# Fitting a nanobody to a DUF7661 protein

The surface this nanobody covers lies on a DUF7661 domain-containing protein from Nitrospirota. It consists of a proline-containing loop and an adjoining helical stretch, where acidic side chains lie among aromatic and aliphatic ones. All structures and binding effects described here are computed, and none is measured.

Target sequence: MSDLKAESLSFDVFGRMMQAKRIDGRWQLFLVGAEGKKRPVPDVSVPPHLSAEELLTFLDDLYHEFASPSHPSVRRC

Starting nanobody: EVQLVESGGGLVQPGGSLRLSCTTSTSISRFFRVGWYRQAPGKQRELVASILRSGNINYADSMKGRFTISRDNARNTVFLEMNNLTTEDTAVYYCNAVRIRPSRRVDDYWGQGTQVTVSS

Backbone model:
Amino acid sequence: MSDLKAESLSFDVFGRMMQAKRIDGRWQLFLVGAEGKKRPVPDVSVPPHLSAEELLTFLDDLYHEFASPSHPSVRRC
Amino acid sequence: EVQLVESGGGLVQPGGSLRLSCTTSTSISRFFRVGWYRQAPGKQRELVASILRSGNINYADSMKGRFTISRDNARNTVFLEMNNLTTEDTAVYYCNAVRIRPSRRVDDYWGQGTQVTVSS
Repeated sequence: MSDLKAESLSFDVFGRMMQAKRIDGRWQLFLVGAEGKKRPVPDVSVPPHLSAEELLTFLDDLYHEFASPSHPSVRRC
Repeated sequence: EVQLVESGGGLVQPGGSLRLSCTTSTSISRFFRVGWYRQAPGKQRELVASILRSGNINYADSMKGRFTISRDNARNTVFLEMNNLTTEDTAVYYCNAVRIRPSRRVDDYWGQGTQVTVSS
């Protein structure tokens, strides 16, 4: 009955807030700015068949060059 | 151009076993993820099993205990061992690979598929 949580996920991507929304069977990524404004990330085509669990690891791998001691990994929020 | 070639499909009786292979034209360690999907007539393509570069494996719930994914990095091959097959497993099975380039471009590759038919 309350399965809508699976349609939108939030991530702390090495200090950058991102949201992944499932739109038309595909994941769409958004950057979430300081005032909560969402900007699409058009340069990344997330494979449509990634699970929510795989998406965490995907973002960690995709943006790994931004890892730092204060932000060592991608986290779900 | 990356190419994925599936093999090992065919006709098998219920209760039987098949081993599918997906051979890639480049080092398999370059892929973030390699997986097997299937599509039965009139149904959507669905995940069967996947293996990440890290070695983490995921199975669709209905496949657990009957199907095993594995890889041979030296031969650039990912396998799907299918046991205890039923008519509901009849489908075209596709190999899928995801590559994340250093520029953060994401490439999504699919093979042409191999038919698996379970029939008495």

Residues are numbered sequentially along each chain, not by an antibody scheme. Every mutation is in the binder, whose binding loops are CDR1, CDR2 and CDR3. Each candidate is made from, and compared with, the working design, meaning the best one so far.

## CDR1 and the neighbouring loops

The first candidate carries R33K in CDR1. The starting nanobody has no reliable placement on the target, so R33 has no contacts to describe. Predicted binding is greatly improved, and this becomes the working design. K33 hydrogen-bonds to target H49 and forms a salt bridge with target E54. Both side chains are positive, so lysine's smaller head group probably explains the better fit.

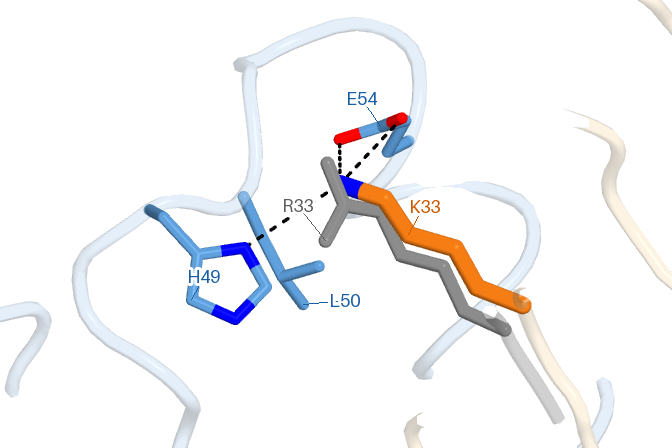
R33K with target H49, L50 and E54, showing the old side chain in gray, the new one in orange and target residues in blue. These views use one predicted model apiece and draw its polar contacts as dashes; only those that persist from model to model count as bonds in the text.

Next come R53Q and D108H. Binder R53 pairs with target D61, while binder D108 rests on target P47 and hydrogen-bonds to H49. The predicted affinity falls far below that of the working design. No dependable complex emerges, possibly because neutral glutamine cannot replace the salt bridge, though either mutation could be responsible.

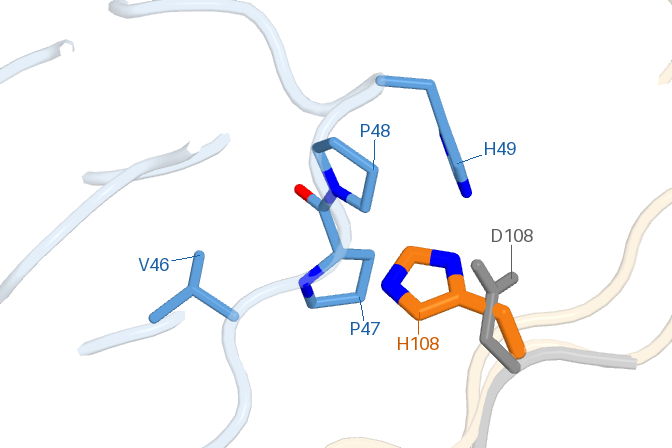
D108H overlaid on the earlier pose, with target V46, P47, P48 and H49.

R53H revisits that salt bridge, together with N96S and V98I. Binder N96 grazes target H49, and V98 sits against target P47. With these mutations, the modelled hold on the target loosens, and they are dropped. H53 hydrogen-bonds to D61, S96 still grazes H49, and I98 extends to target H49 and L50. However, binder K33 and Y37 lose their hydrogen bonds to H49, and binder F32 leaves L50. The added packing apparently cannot repay these losses and the missing salt bridge.

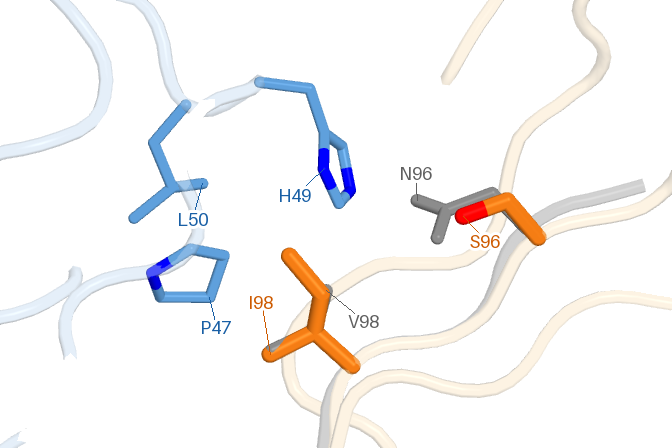
V98I and N96S with target P47, H49 and L50.

## CDR3 and the helical face

The next candidate combines L52K, N58H and R104L. Binder L52 lies against target E54 and T57, and binder N58 brushes E53 and E54. R104 stretches over target L62, Y63 and F66 and forms a salt bridge with E65. The computed result is much weaker binding, with no settled placement. Leucine lacks both the reach and the charge of R104, a plausible cause that the accompanying mutations leave unproven.

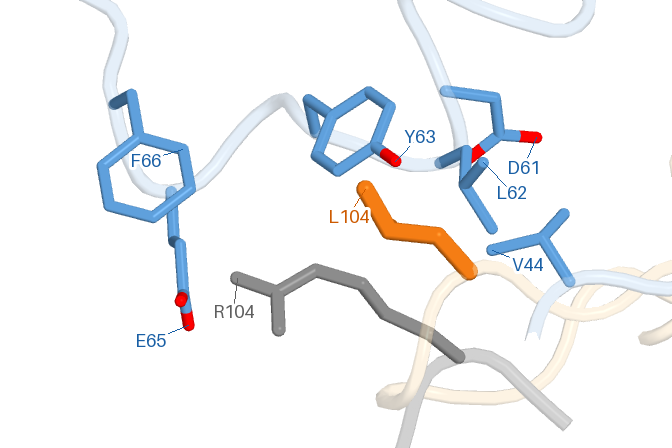
R104L overlaid on the earlier pose, with target residues including L62, Y63, E65 and F66.

V106I enlarges a CDR3 valine that touches target P47 and F58. Its expected affinity roughly equals that of the working design, which keeps valine. I106 preserves those contacts and also reaches target S45. The site seems to have room for the extra carbon without rewarding it.

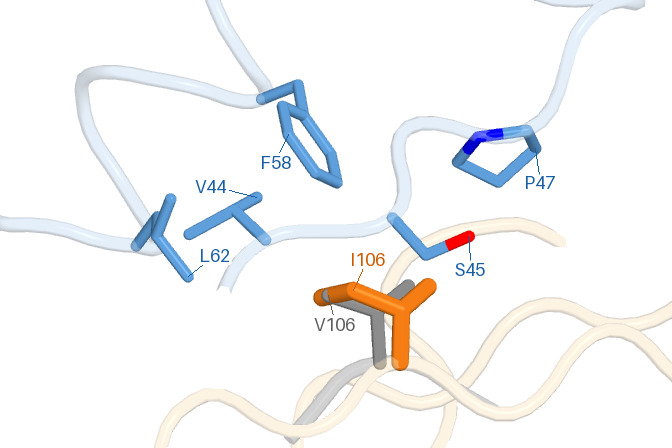
V106I with target V44, S45, P47, F58 and L62.

I100R replaces an isoleucine nestled against target F58, D61 and L62. The predicted hold loosens sharply, and the binder can no longer be placed with confidence. Although D61 offers an opposite charge, its neighbours F58 and L62 are hydrophobic, and a long, charged side chain probably fits poorly against them.

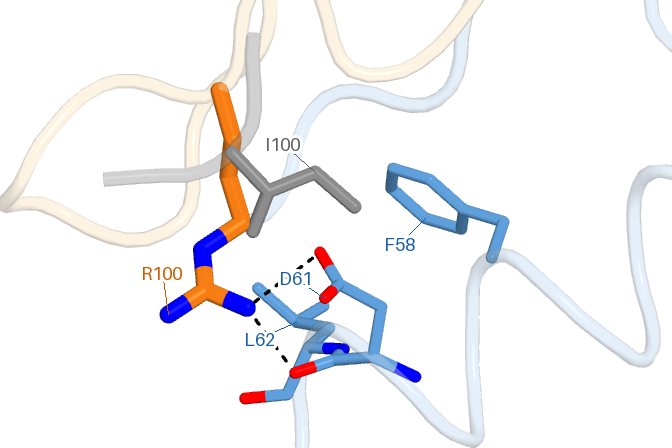
I100R with target F58, D61 and L62.

F32D arrives with N96L. Binder F32 spans target L50, T57, F58 and D61, whereas N96 only skims H49. Binding is predicted to be far weaker, and the complex is left undefined. Aspartate would remove a broad nonpolar contact and put negative charge near D61, making it the likelier cause, although it is not tested alone.

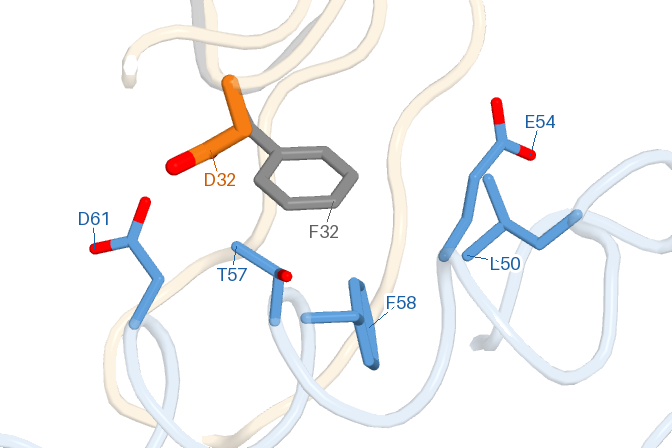
F32D overlaid on the earlier pose, with target L50, E54, T57, F58 and D61.

L52R, V98I and R104Y alter the leucine on target E54 and T57, the valine on P47, and the arginine paired with E65. Their computed affinity trails that of the working design by a wide margin. No trustworthy contacts can be read. Tyrosine might suit the aromatic target residues Y63 and F66, but it gives up the salt bridge, and arginine at binder position 52 may add crowding.

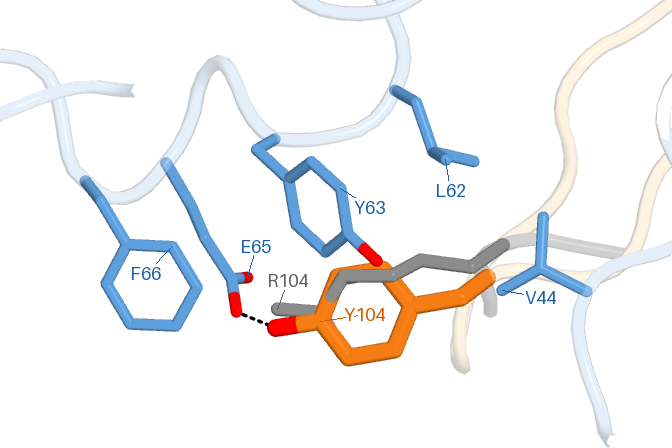
R104Y with target V44, L62, Y63, E65 and F66.

## CDR2, CDR1 and the acidic side chains

S54K and N58Y both lie in CDR2. Binder S54 has no consistent partner, and N58 makes only glancing contact with target E53 and E54. The modelled hold tightens, and both mutations join R33K in the working design. K54 forms a salt bridge with target D60, and Y58 lies against E53 and E54, while binder L52 loses its contact with E54. The gain may come from the charge pair, the larger ring surface or both.

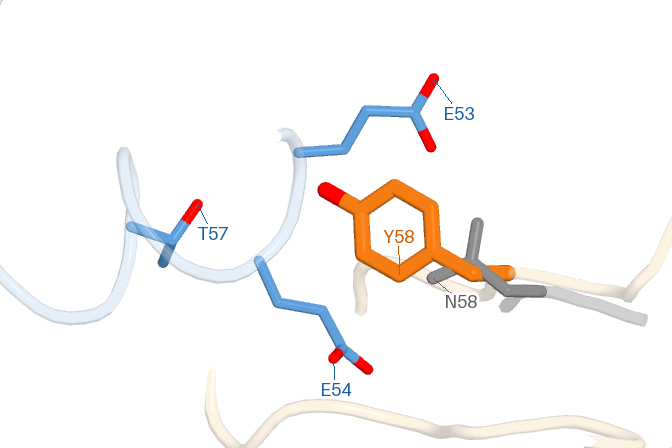
N58Y with target E53, E54 and T57.

The following candidate carries F32Y, K33I and I100M. Binder F32 now touches target T57, F58 and D61; K33 engages H49, L50 and E54; and I100 covers F58, D61 and L62. Predicted binding is greatly weakened, and no clear arrangement remains. Isoleucine cannot make lysine's polar bonds, but a hydroxyl added at position 32 or a flexible methionine at 100 could also disturb the packing.

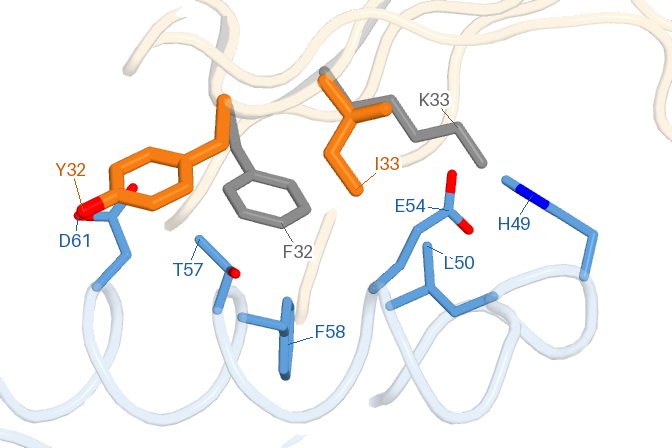
F32Y and K33I overlaid on the earlier pose, with target H49, L50, E54, T57, F58 and D61.

L52A, N56L and V106N come next. Binder L52 leans on target T57, N56 just reaches it, and V106 contacts target P47 and F58. The expected affinity lags far behind that of the working design, and the binder's position becomes uncertain. Shortening L52 and making position 106 polar both remove hydrophobic surface, which may explain the loss.

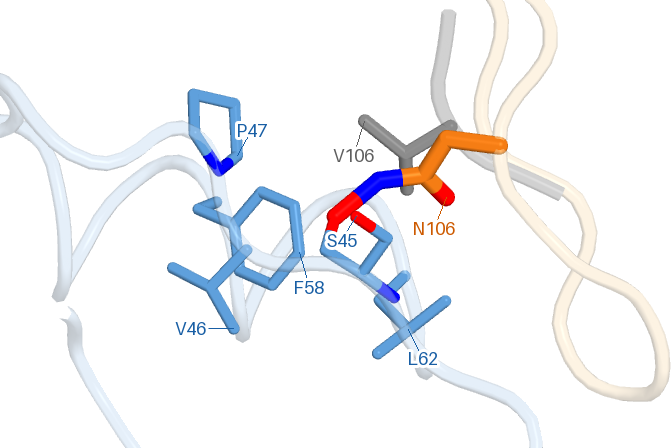
V106N with target S45, V46, P47, F58 and L62.

F32L, L52F and R53N change the ring over target T57, F58 and D61, the leucine on T57, and the arginine paired with D61. The computed hold loosens greatly. L32 keeps F58 and D61 but loses T57, F52 touches target E54 and T57, and N53 finds no lasting partner. Binder K54 now pairs with D61 and binder Y58 hydrogen-bonds to T57, while Y37 loses its bond to the backbone of target H49. These rearrangements seem unable to substitute for the original side chains.

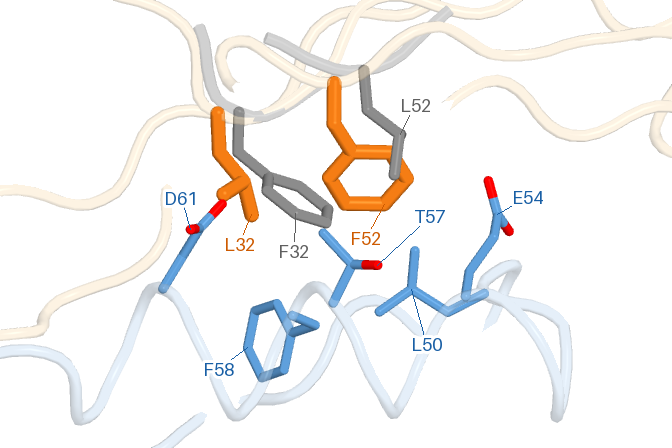
F32L and L52F with target L50, E54, T57, F58 and D61.

## Between the proline loop and the helical stretch

F32Y returns, this time with S50L and V98T. Binder F32 rests on target T57, F58 and D61, S50 hydrogen-bonds to E54, and V98 touches P47. The prediction is much weaker binding, without a credible placement. Each mutation could mismatch its surroundings, since hydroxyls enter packing sites while a hydrogen-bond donor is removed beside an acid.

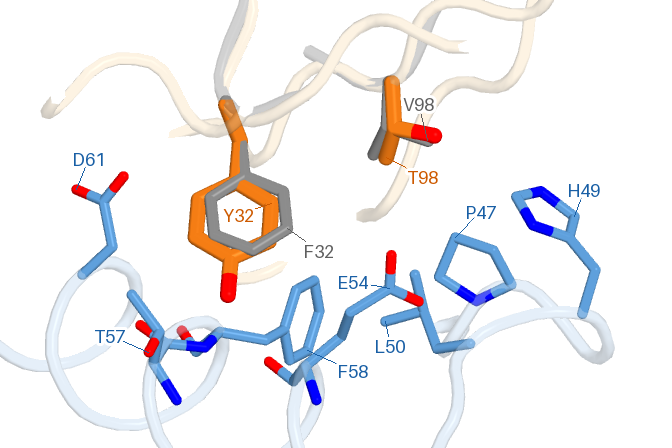
F32Y and V98T overlaid on the earlier pose, with target residues including P47, T57, F58 and D61.

Another candidate joins K33Y, V98I and I100P. Binder K33 bonds to target H49 and E54 and touches L50, V98 meets P47, and I100 lies on F58, D61 and L62. The predicted affinity exceeds that of the working design, and all three mutations are carried forward.

The binder shifts on the target. Y33 settles against P47 and P48, I98 stays on P47, and P100 keeps the isoleucine's partners. Binder F32 trades D61 for P47, binder L52 gains target L50 and E54, and Y37 loses its hydrogen bonds to H49. Aromatic rings often stack well on proline, so nonpolar packing plausibly replaces the lysine's polar bonds. No mutation earns the credit alone, and V98I has already appeared in candidates that fared worse.

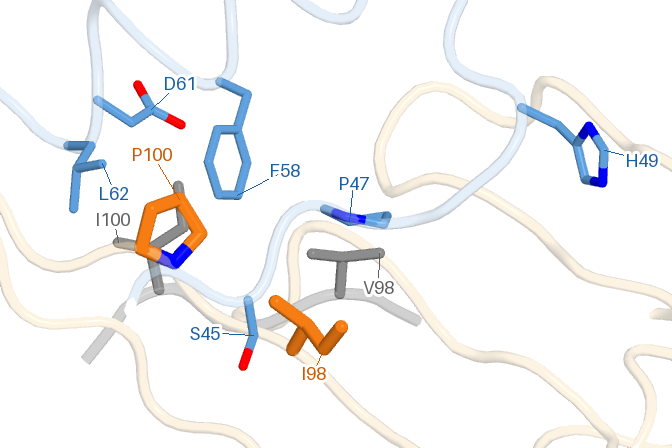
I100P and V98I with target S45, P47, H49, F58, D61 and L62.

## The rim of the interface

K54S, N56R and S103V are tried together. In the shifted complex, binder K54 only grazes target T57, N56 hydrogen-bonds to target E54, and S103 skims L62 and E65. The modelled hold is essentially unchanged, so the working design stays. R56 forms a salt bridge with E54 and hydrogen-bonds to the backbone of target H49. S54 has no regular contact, and V103 remains marginal. The new bonds bring no evident net benefit in this combination.

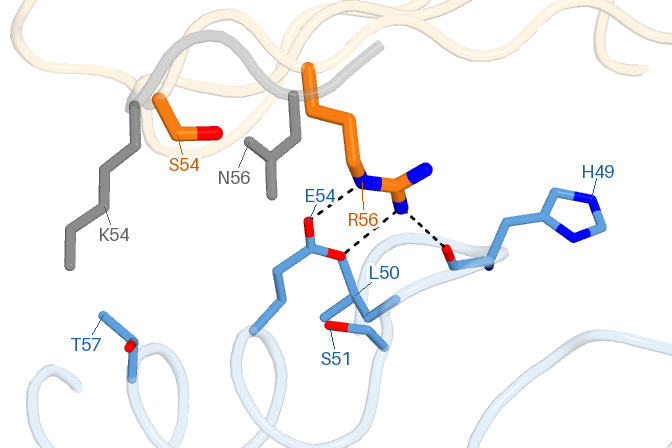
N56R and K54S with target H49, L50, S51, E54 and T57.

The same N56R and S103V mutations are then combined with I28L, at a CDR1 position with no stable target contact. Predicted binding is about level with the working design, and nothing is adopted. R56 again engages target H49 and E54, V103 makes the same faint contacts, and L28 remains uninvolved, suggesting that it contributes little.

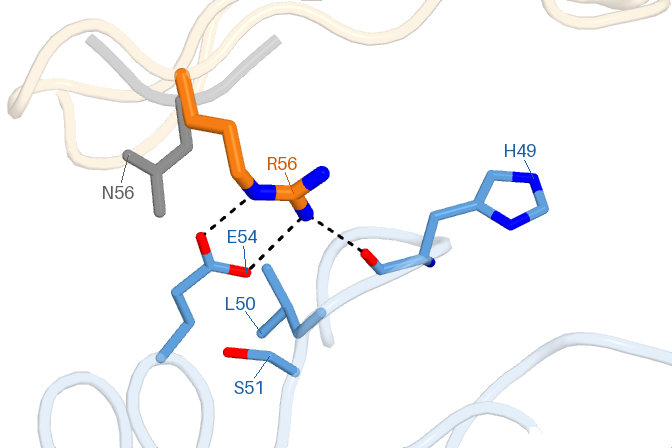
N56R with target H49, L50, S51 and E54.

S103V alone replaces the serine that skims target L62 and E65. Its computed affinity trails that of the working design, so serine stays. Valine touches the same residues just as lightly, and the contacts do not explain the loss. The result suggests that N56R offsets a cost of S103V in the previous two candidates, though N56R is never isolated.

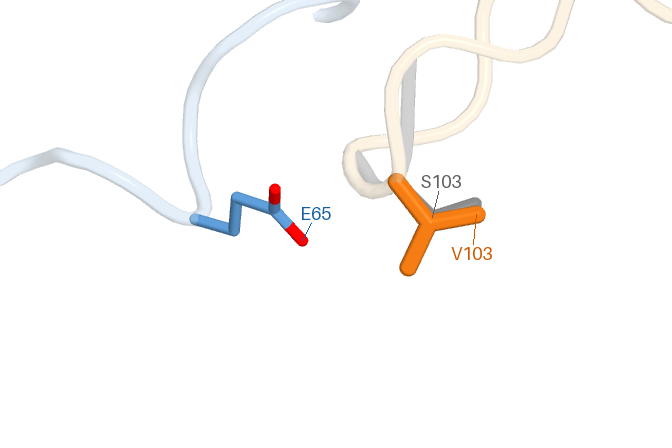
S103V with target E65.

## The interface as a whole

The best design carries R33Y, S54K, N58Y, V98I and I100P relative to the start. It is predicted to bind far better than the starting nanobody, with a well-defined interface.

Final nanobody: EVQLVESGGGLVQPGGSLRLSCTTSTSISRFFYVGWYRQAPGKQRELVASILRKGNIYYADSMKGRFTISRDNARNTVFLEMNNLTTEDTAVYYCNAIRPRPSRRVDDYWGQGTQVTVSS

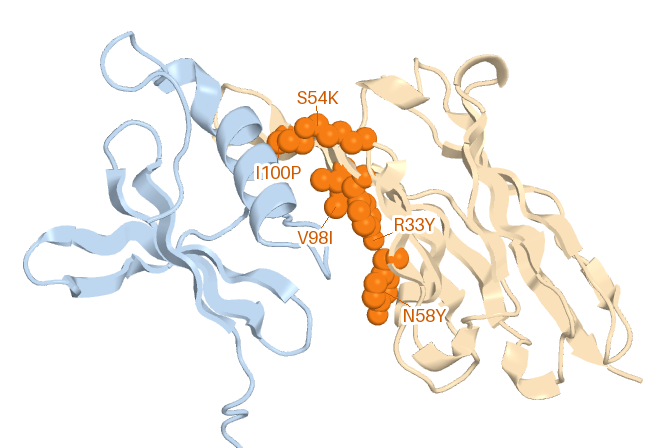
The whole final complex, with the target in pale blue, the binder in pale orange and side chains that differ from the start as orange spheres.

The predictions favor a nonpolar centre covering target P47, P48, L50, F58 and L62. The binder supplies aromatic rings at F32 and Y33, and aliphatic side chains at L52, I98, P100 and V106, where isoleucine is also tolerated.

Around that centre, they favor positive or hydrogen-bonding partners for the target's polar residues. Binder R53 pairs with target D61, and R104 pairs with E65 while lying along Y63 and F66, despite the nearby positive charge of target R16. Binder N56, Y58 and D108 hydrogen-bond to target E54, H49 and S45, respectively. The CDR3 backbone adds bonds from P102 to target E65 and from R104 to target L62.

The clearest things to avoid are arginine at binder position 100 and valine at 103, each unfavorable on its own. With less certainty, because those mutations come in groups, the predictions also disfavor replacing F32, removing the arginines at 53 or 104, and putting polar side chains at 98 or 106.